# Reshaping a minibinder against a Coemansia protein

The target was a GP-PDE domain-containing protein from the fungus Coemansia, possibly just one domain of it. Its binding site spanned helices and a loop, mixing hydrophobic side chains with polar and charged ones.

Target sequence: MSRPYVQKGLSNKMLEIMSWSLMEALTAENDYNQHIRRFLNILLGDDPDTAHLELIDGYNAQEAALLDQLLQLVQESLSRSDEFLYRISESRDRVAFAVEQKSQLRHQLEKAANSSAHP

Starting binder, a helical minibinder of 69 residues: DRRASLRAFLEFLVRLVETSVEVRREAGGSGAEARREQQRRVSRLMEENSGNLDPDQLRIAVSLASALV

Predicted structure:
Amino acid sequence: MSRPYVQKGLSNKMLEIMSWSLMEALTAENDYNQHIRRFLNILLGDDPDTAHLELIDGYNAQEAALLDQLLQLVQESLSRSDEFLYRISESRDRVAFAVEQKSQLRHQLEKAANSSAHP
Amino acid sequence: DRRASLRAFLEFLVRLVETSVEVRREAGGSGAEARREQQRRVSRLMEENSGNLDPDQLRIAVSLASALV
């Protein structure tokens, strides 16, 4: 059982690729999250640049139902985005921890190799 | 008229968000292929529907489409 297979299970290169991919995903999802939050503000009439969307006073029942459906879908998308951000941040932290643990193991192995040999 | 236009606009926005949800579920994540597919579907919906939007509606639709891609 002296094969290096265990040592190559998660190479430094693989961990760096995973870390980069996770950072890209976080960046893209944060951008998506912010735009969806702004869009929700637009629908609620809280966005000053688009407050004129409320120029039609009173929605009929069909329009109110469509708006409710839209609000529900947007809030669902936002909730999913928040959960995805949480999960990706957790995965990034786990990858960072694995990188640190691998670095500490290398230092321990290096110190052991430099130790005095027995007679 | 404006009321019929408003209804069509709201239905269009519902379709945009539904499409984004479907693509994200199908992709099982946010890889580069999922983003390209989302771009394609959102762009197609914008192309098919934007000619029926007034300038204020178009600005809102562009804002949502930008968030989805």

Every structure and outcome here was a computational prediction, not an assay result. Each design made substitutions in the template, the best binder so far.

## Design 1

The binder received phenylalanine in place of Val14, methionine in place of Arg24, valine in place of Ile60 and isoleucine in place of Leu68. The originals had touched target residues including Leu70, Glu29, Phe39 and Tyr32, respectively.

If tested, this design was expected to trail the template. It had no reliable pose, and no single substitution could be blamed.

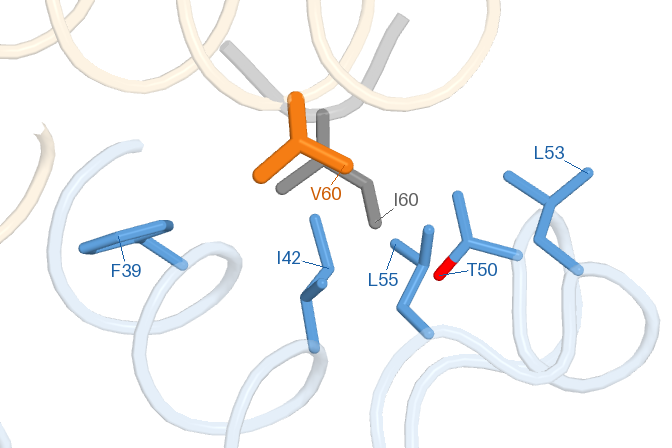
Valine in place of Ile60 near target Phe39, Ile42 and Leu53, with the old side chain gray, the new orange and the target blue. Only one of the repeated predictions is pictured each time, with dashes for its possible hydrogen bonds; the text follows the consensus of the predictions, so the two can differ.

## Design 2

Alanines went in place of Leu10 and Leu13, leucine in place of Glu18 and tyrosine in place of Ser20. On the target, the leucines had covered Phe39, Glu63, Leu66 and Leu70, the glutamate had hydrogen-bonded to Gln69, and the serine had grazed Tyr32.

With these changes, the binder underperformed in prediction and lacked a dependable pose. Lost hydrophobic bulk may have contributed.

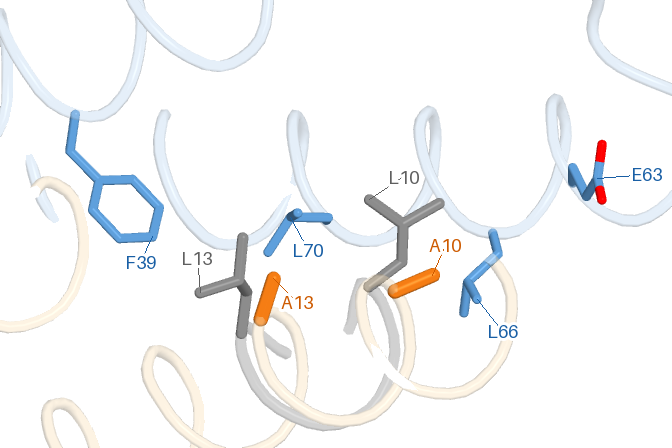
Alanines in place of Leu10 and Leu13, near target Phe39, Leu66 and Leu70.

## Design 3

Tryptophan went in place of Arg3, which had formed a salt bridge with target Glu63.

Afterward, predicted binding was looser, with no convincing pose. A neutral ring cannot pair charges with glutamate, which probably mattered.

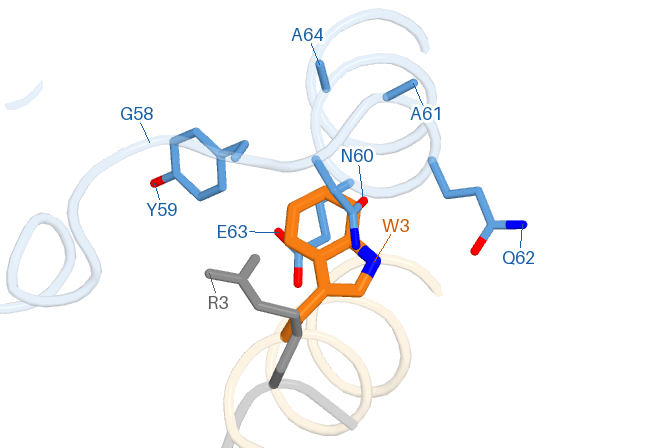
Tryptophan in place of Arg3, overlaid on the earlier pose near target Glu63.

## Design 4

Phenylalanine went in place of Ile60, which had rested on target Phe39, Ile42, Thr50 and Leu53. Leucine went in place of Ala67, which had touched target His35 and Ile36.

Predicted affinity rose, and this became the template. Phe60 met target Ile42 and Leu53, while Leu67 met target His35 and Phe39. The larger side chains may have buried more hydrophobic surface, outweighing a lost hydrogen bond from binder Arg59, though neither was tried alone.

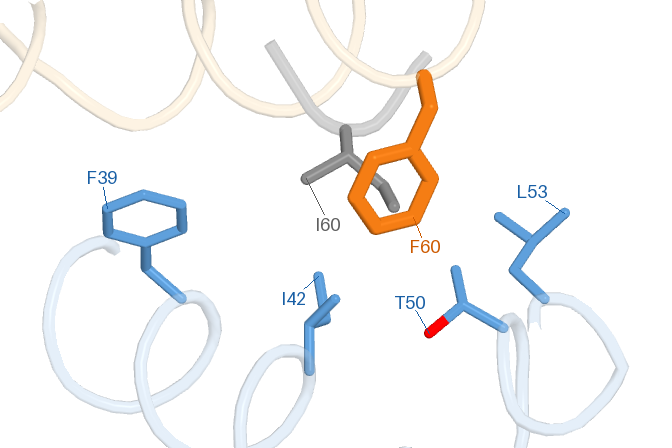
Phenylalanine in place of Ile60, near target Ile42 and Leu53.

## Design 5

Isoleucine went in place of Val14, which had lain against target Gln69 and Leu70.

This design was expected to come out ahead, and became the template. Ile14 kept those contacts and reached target Leu66, although binder Arg7 lost its hydrogen bond to target Gln62. The extra carbon probably filled space while preserving valine's branched shape.

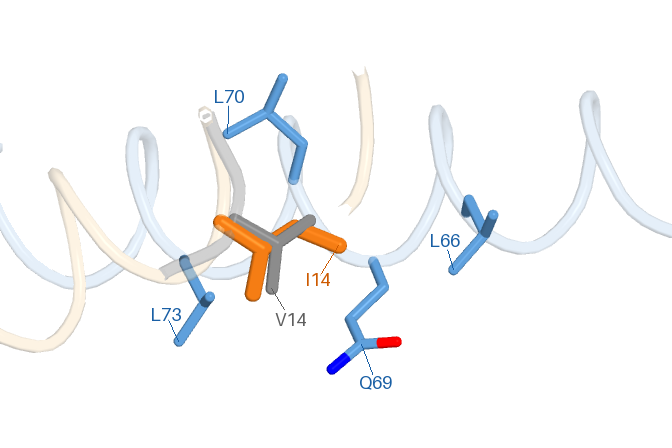
Isoleucine in place of Val14, near target Leu66, Gln69 and Leu70.

## Design 6

Phenylalanine went in place of binder Leu67, then nestled against target His35, Arg38 and Phe39.

The modelled binder underperformed the template by a wide margin. Phe67 gained a backbone hydrogen bond to target His35 but traded target Phe39 for Ile42, and binder Leu6 left target Tyr59. The ring may have been too bulky, shifting the binder.

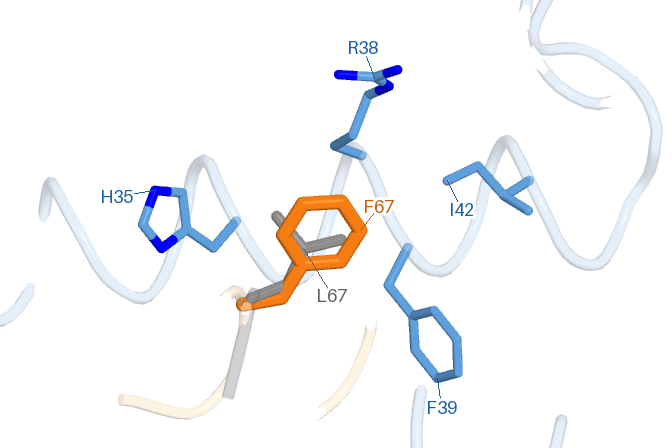
Phenylalanine in place of binder Leu67, near target His35, Arg38 and Phe39.

## Design 7

Valine went in place of Leu64, which had touched target Phe39 and Ile42.

Predicted binding stayed about the same, and the template was kept. Val64 retained only target Phe39, suggesting that the longer reach added little.

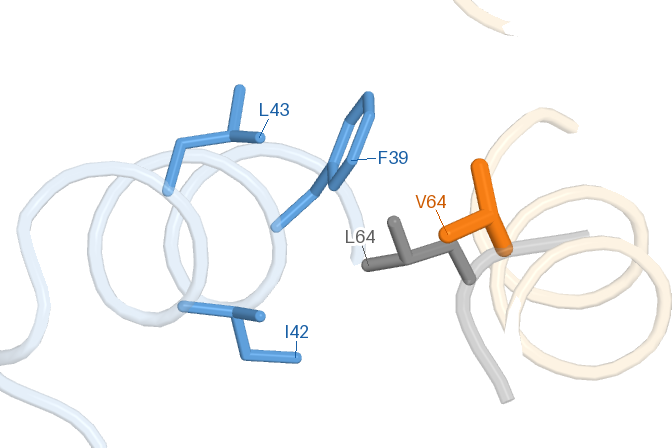
Valine in place of Leu64, near target Phe39 and Ile42.

## Design 8

Methionine went in place of Leu6, a neighbor of target Ile56, Tyr59 and Glu63. Glutamine went in place of Leu68, which had leaned on target Phe39.

Together they lowered predicted affinity. Met6 kept only target Glu63, and Gln68 merely brushed target Tyr32. Either loss of hydrophobic contact could have been responsible.

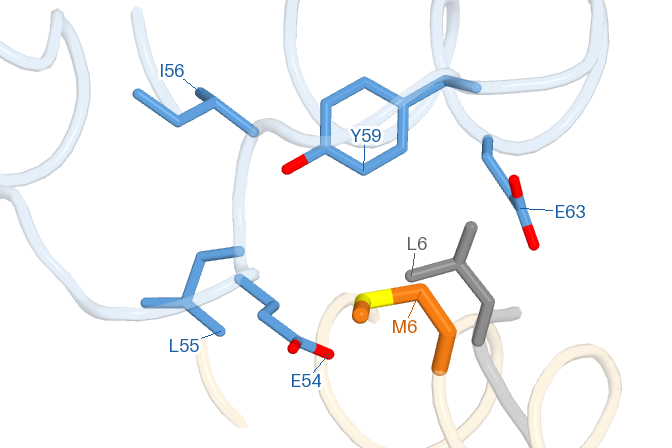
Methionine in place of Leu6, near target Ile56, Tyr59 and Glu63.

## Design 9

Phenylalanine went in place of Leu10, which had sat against target Glu63 and Leu66.

If tested, it was expected to come out level, so the template stayed. Phe10 additionally reached target Tyr59 and Leu67. There was apparently room for a ring, but no clear reward.

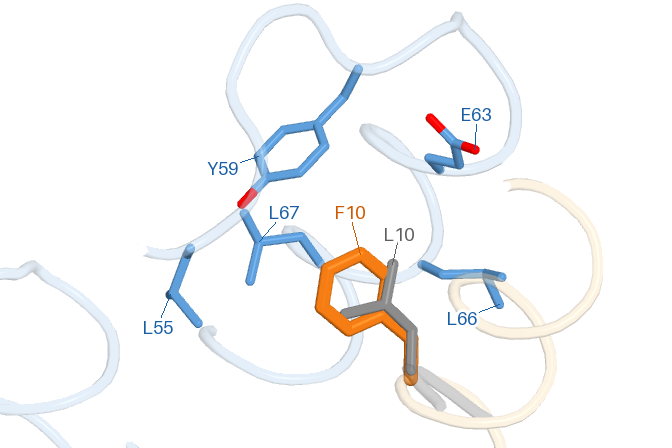
Phenylalanine in place of Leu10, near target Tyr59, Leu66 and Leu67.

## Design 10

Tyrosine went in place of Arg3, which had paired with target Glu63 and hydrogen-bonded to the backbone of target Gly58. Alanine went in place of Leu13, which had touched target Leu70.

With both, the binder fell far behind in prediction. Ala13 still touched target Leu70 and Tyr3 still touched target Glu63, but the salt bridge and hydrogen bond were gone. This echoed design 3, though the smaller residue at 13 may also have hurt.

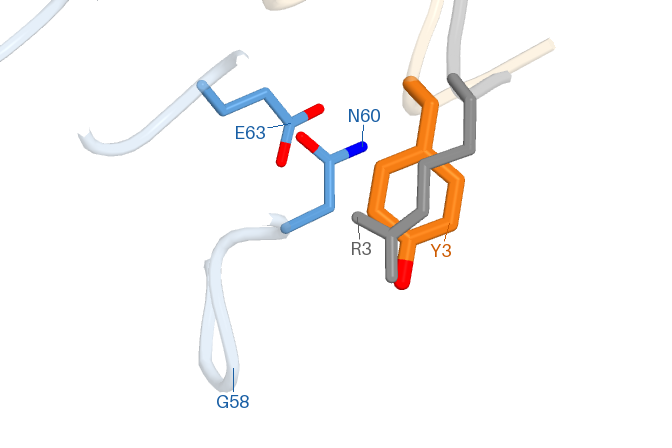
Tyrosine in place of Arg3, near target Gly58 and Glu63.

## Design 11

The binder took arginine in place of Leu6, leucine in place of Arg7, aspartate in place of Ser63 and alanine in place of Leu67. On the target, position 6 had touched Ile56, Tyr59 and Glu63; position 7, Gln62 and Leu66; position 63, nothing consistently; and position 67, His35, Arg38 and Phe39.

The result likely bound more loosely, by prediction. Arg6 formed a salt bridge with target Glu63 but left the loop, Leu7 met target Gln62 and Glu63, and Ala67 kept only target His35. Binder Arg3 lost its backbone hydrogen bond, so the two arginines may have competed.

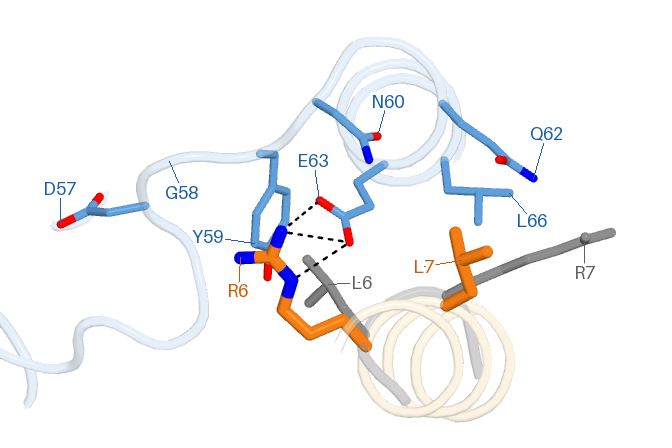
Arginine and leucine in place of Leu6 and Arg7, near target Gln62 and Glu63.

## Design 12

Glutamine went in place of Arg24, which had formed a salt bridge with target Glu29 and lain against target Tyr32.

Predicted affinity fell sharply. Gln24 kept the tyrosine contact but lost the bridge, pointing to positive charge as the important feature.

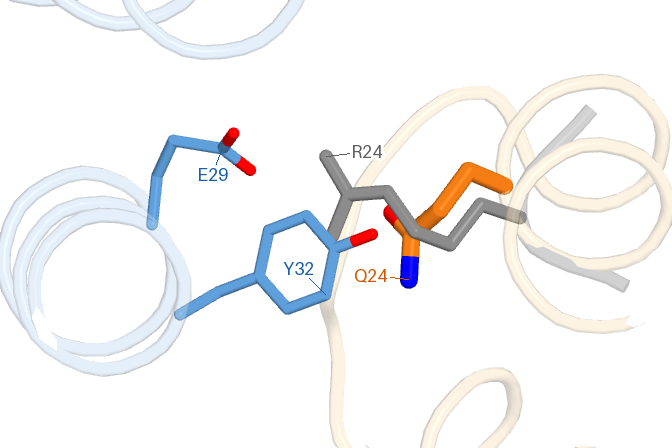
Glutamine in place of Arg24, near target Glu29 and Tyr32.

## Design 13

The substitutions were asparagine in place of Arg7, tryptophan in place of Leu10, serine in place of Val21 and histidine in place of Phe60. The originals' target neighbors had included Gln62, Leu66, Ser77 (faintly) and Ile42, respectively.

This design was expected to land behind the template. Trp10 reached a cluster of target leucines and Ser21 hydrogen-bonded to target Ser77, but Asn7 lost target Gln62 and His60 lost target Ile42. Binder Leu6 also left the loop, so the losses perhaps outweighed the gains.

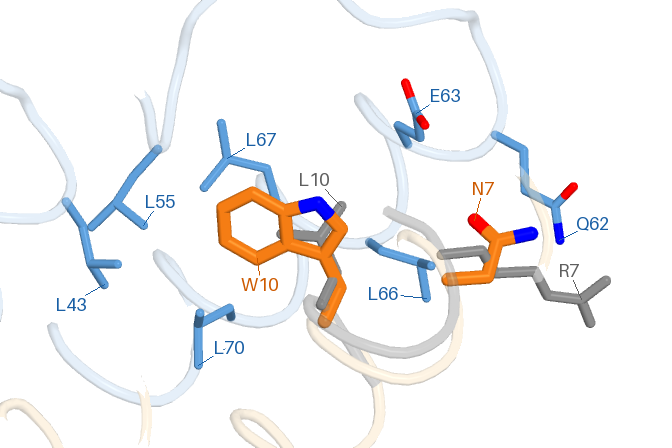
Tryptophan and asparagine in place of Leu10 and Arg7, near target Leu55, Gln62 and Leu66.

## Design 14

Valine went in place of Leu10, the neighbor of target Glu63 and Leu66.

The modelled binder greatly underperformed, with no trustworthy pose. Since phenylalanine had been tolerated, valine was probably too short; it also favors helices less than leucine does.

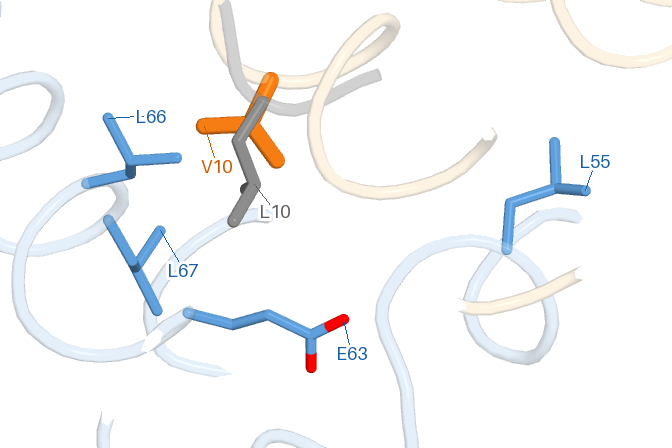
Valine in place of Leu10, near target Glu63 and Leu66.

## Design 15

Valine again went in place of Leu10, now with leucine in place of Ile14. Between them, the originals had covered target Glu63, Leu66, Gln69 and Leu70.

Predicted binding was far looser, and the pose again uncertain. Val10 alone had done as much, so Leu14 offered no rescue and its own effect remained unknown.

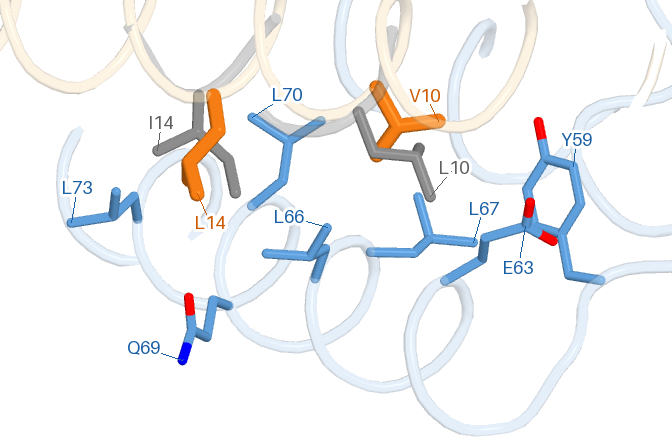
Valine and leucine in place of Leu10 and Ile14, near target Leu66 and Leu70.

## Design 16

The binder took histidine in place of Leu6, isoleucine in place of Arg7, glutamine in place of Leu64 and glycine in place of Leu67. On the target, the first pair had touched Ile56, Tyr59, Gln62, Glu63 and Leu66, and the second His35, Arg38, Phe39 and Ile42.

Predicted affinity rose, making this the template. His6 hydrogen-bonded to the backbone of target Leu55, and Ile7 lay against target Gln62 and Glu63. Gln64 hydrogen-bonded to target His35 while keeping Phe39. Gly67 made little contact, and binder Phe60 reached target Phe39. The new hydrogen bonds may have helped, but no substitution was isolated.

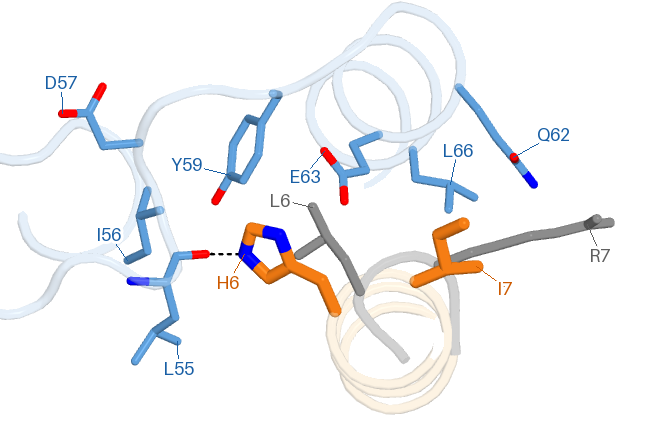
Histidine and isoleucine in place of Leu6 and Arg7, near target Leu55, Gln62 and Glu63.

## Design 17

Asparagine went in place of Ser20, which had no lasting target contact, and leucine in place of Val21, which had skimmed target Ser77.

The pair was expected to come out level, and was not kept. Asn20 hydrogen-bonded to target Tyr32 and Leu21 met target Glu76 and Ser77. Losses elsewhere, including binder Val17's contact with target Leu70, may have offset this.

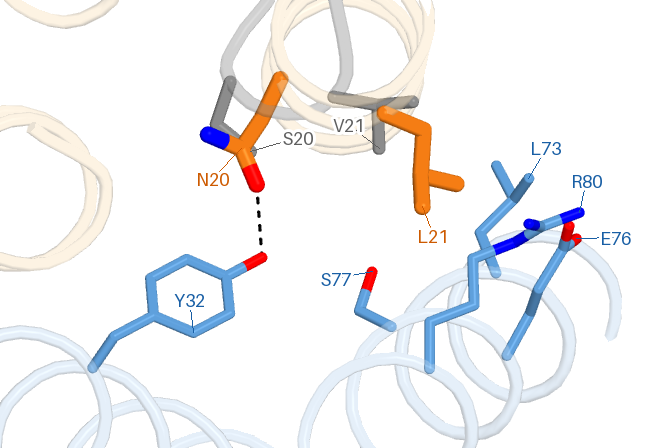
Asparagine and leucine in place of Ser20 and Val21, near target Tyr32, Glu76 and Ser77.

## What this target wants

The best binder was design 16, which carried His6, Ile7, Ile14, Phe60, Gln64 and Gly67. It was predicted to bind far better than the start, with a confidently modelled interface.

Its sequence: DRRASHIAFLEFLIRLVETSVEVRREAGGSGAEARREQQRRVSRLMEENSGNLDPDQLRFAVSQASGLV

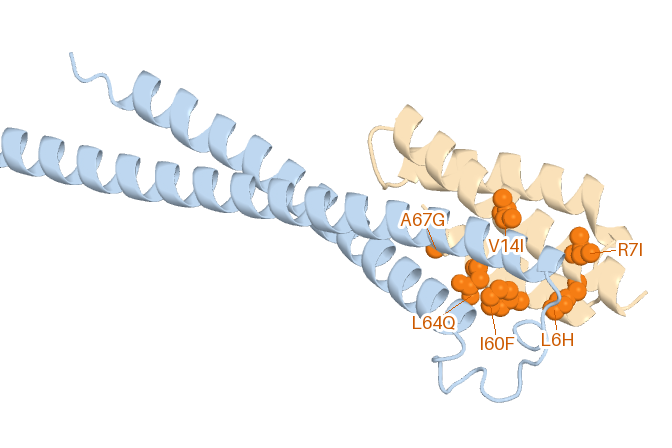
The final complex, with the target pale blue, the binder pale orange and changed side chains as orange spheres.

The predictions favored a hydrophobic core flanked by positive charges. In the binder's first helix, that meant leucine or phenylalanine at 10 and isoleucine at 14, alongside Leu13 and Val17, covering target Leu66, Leu70 and their neighbors. Arginines at 3 and 24 paired with target Glu63 and Glu29.

In the third helix, Phe60 and Leu68 covered target Phe39. Hydrogen bonds from binder Gln64 to target His35 and from binder His6 to the target's loop were favored only as part of a group of substitutions.

The predictions argued against neutralizing Arg3 or Arg24, shrinking Leu10, or putting phenylalanine at binder position 67. Extra contacts alone did not guarantee better predicted binding.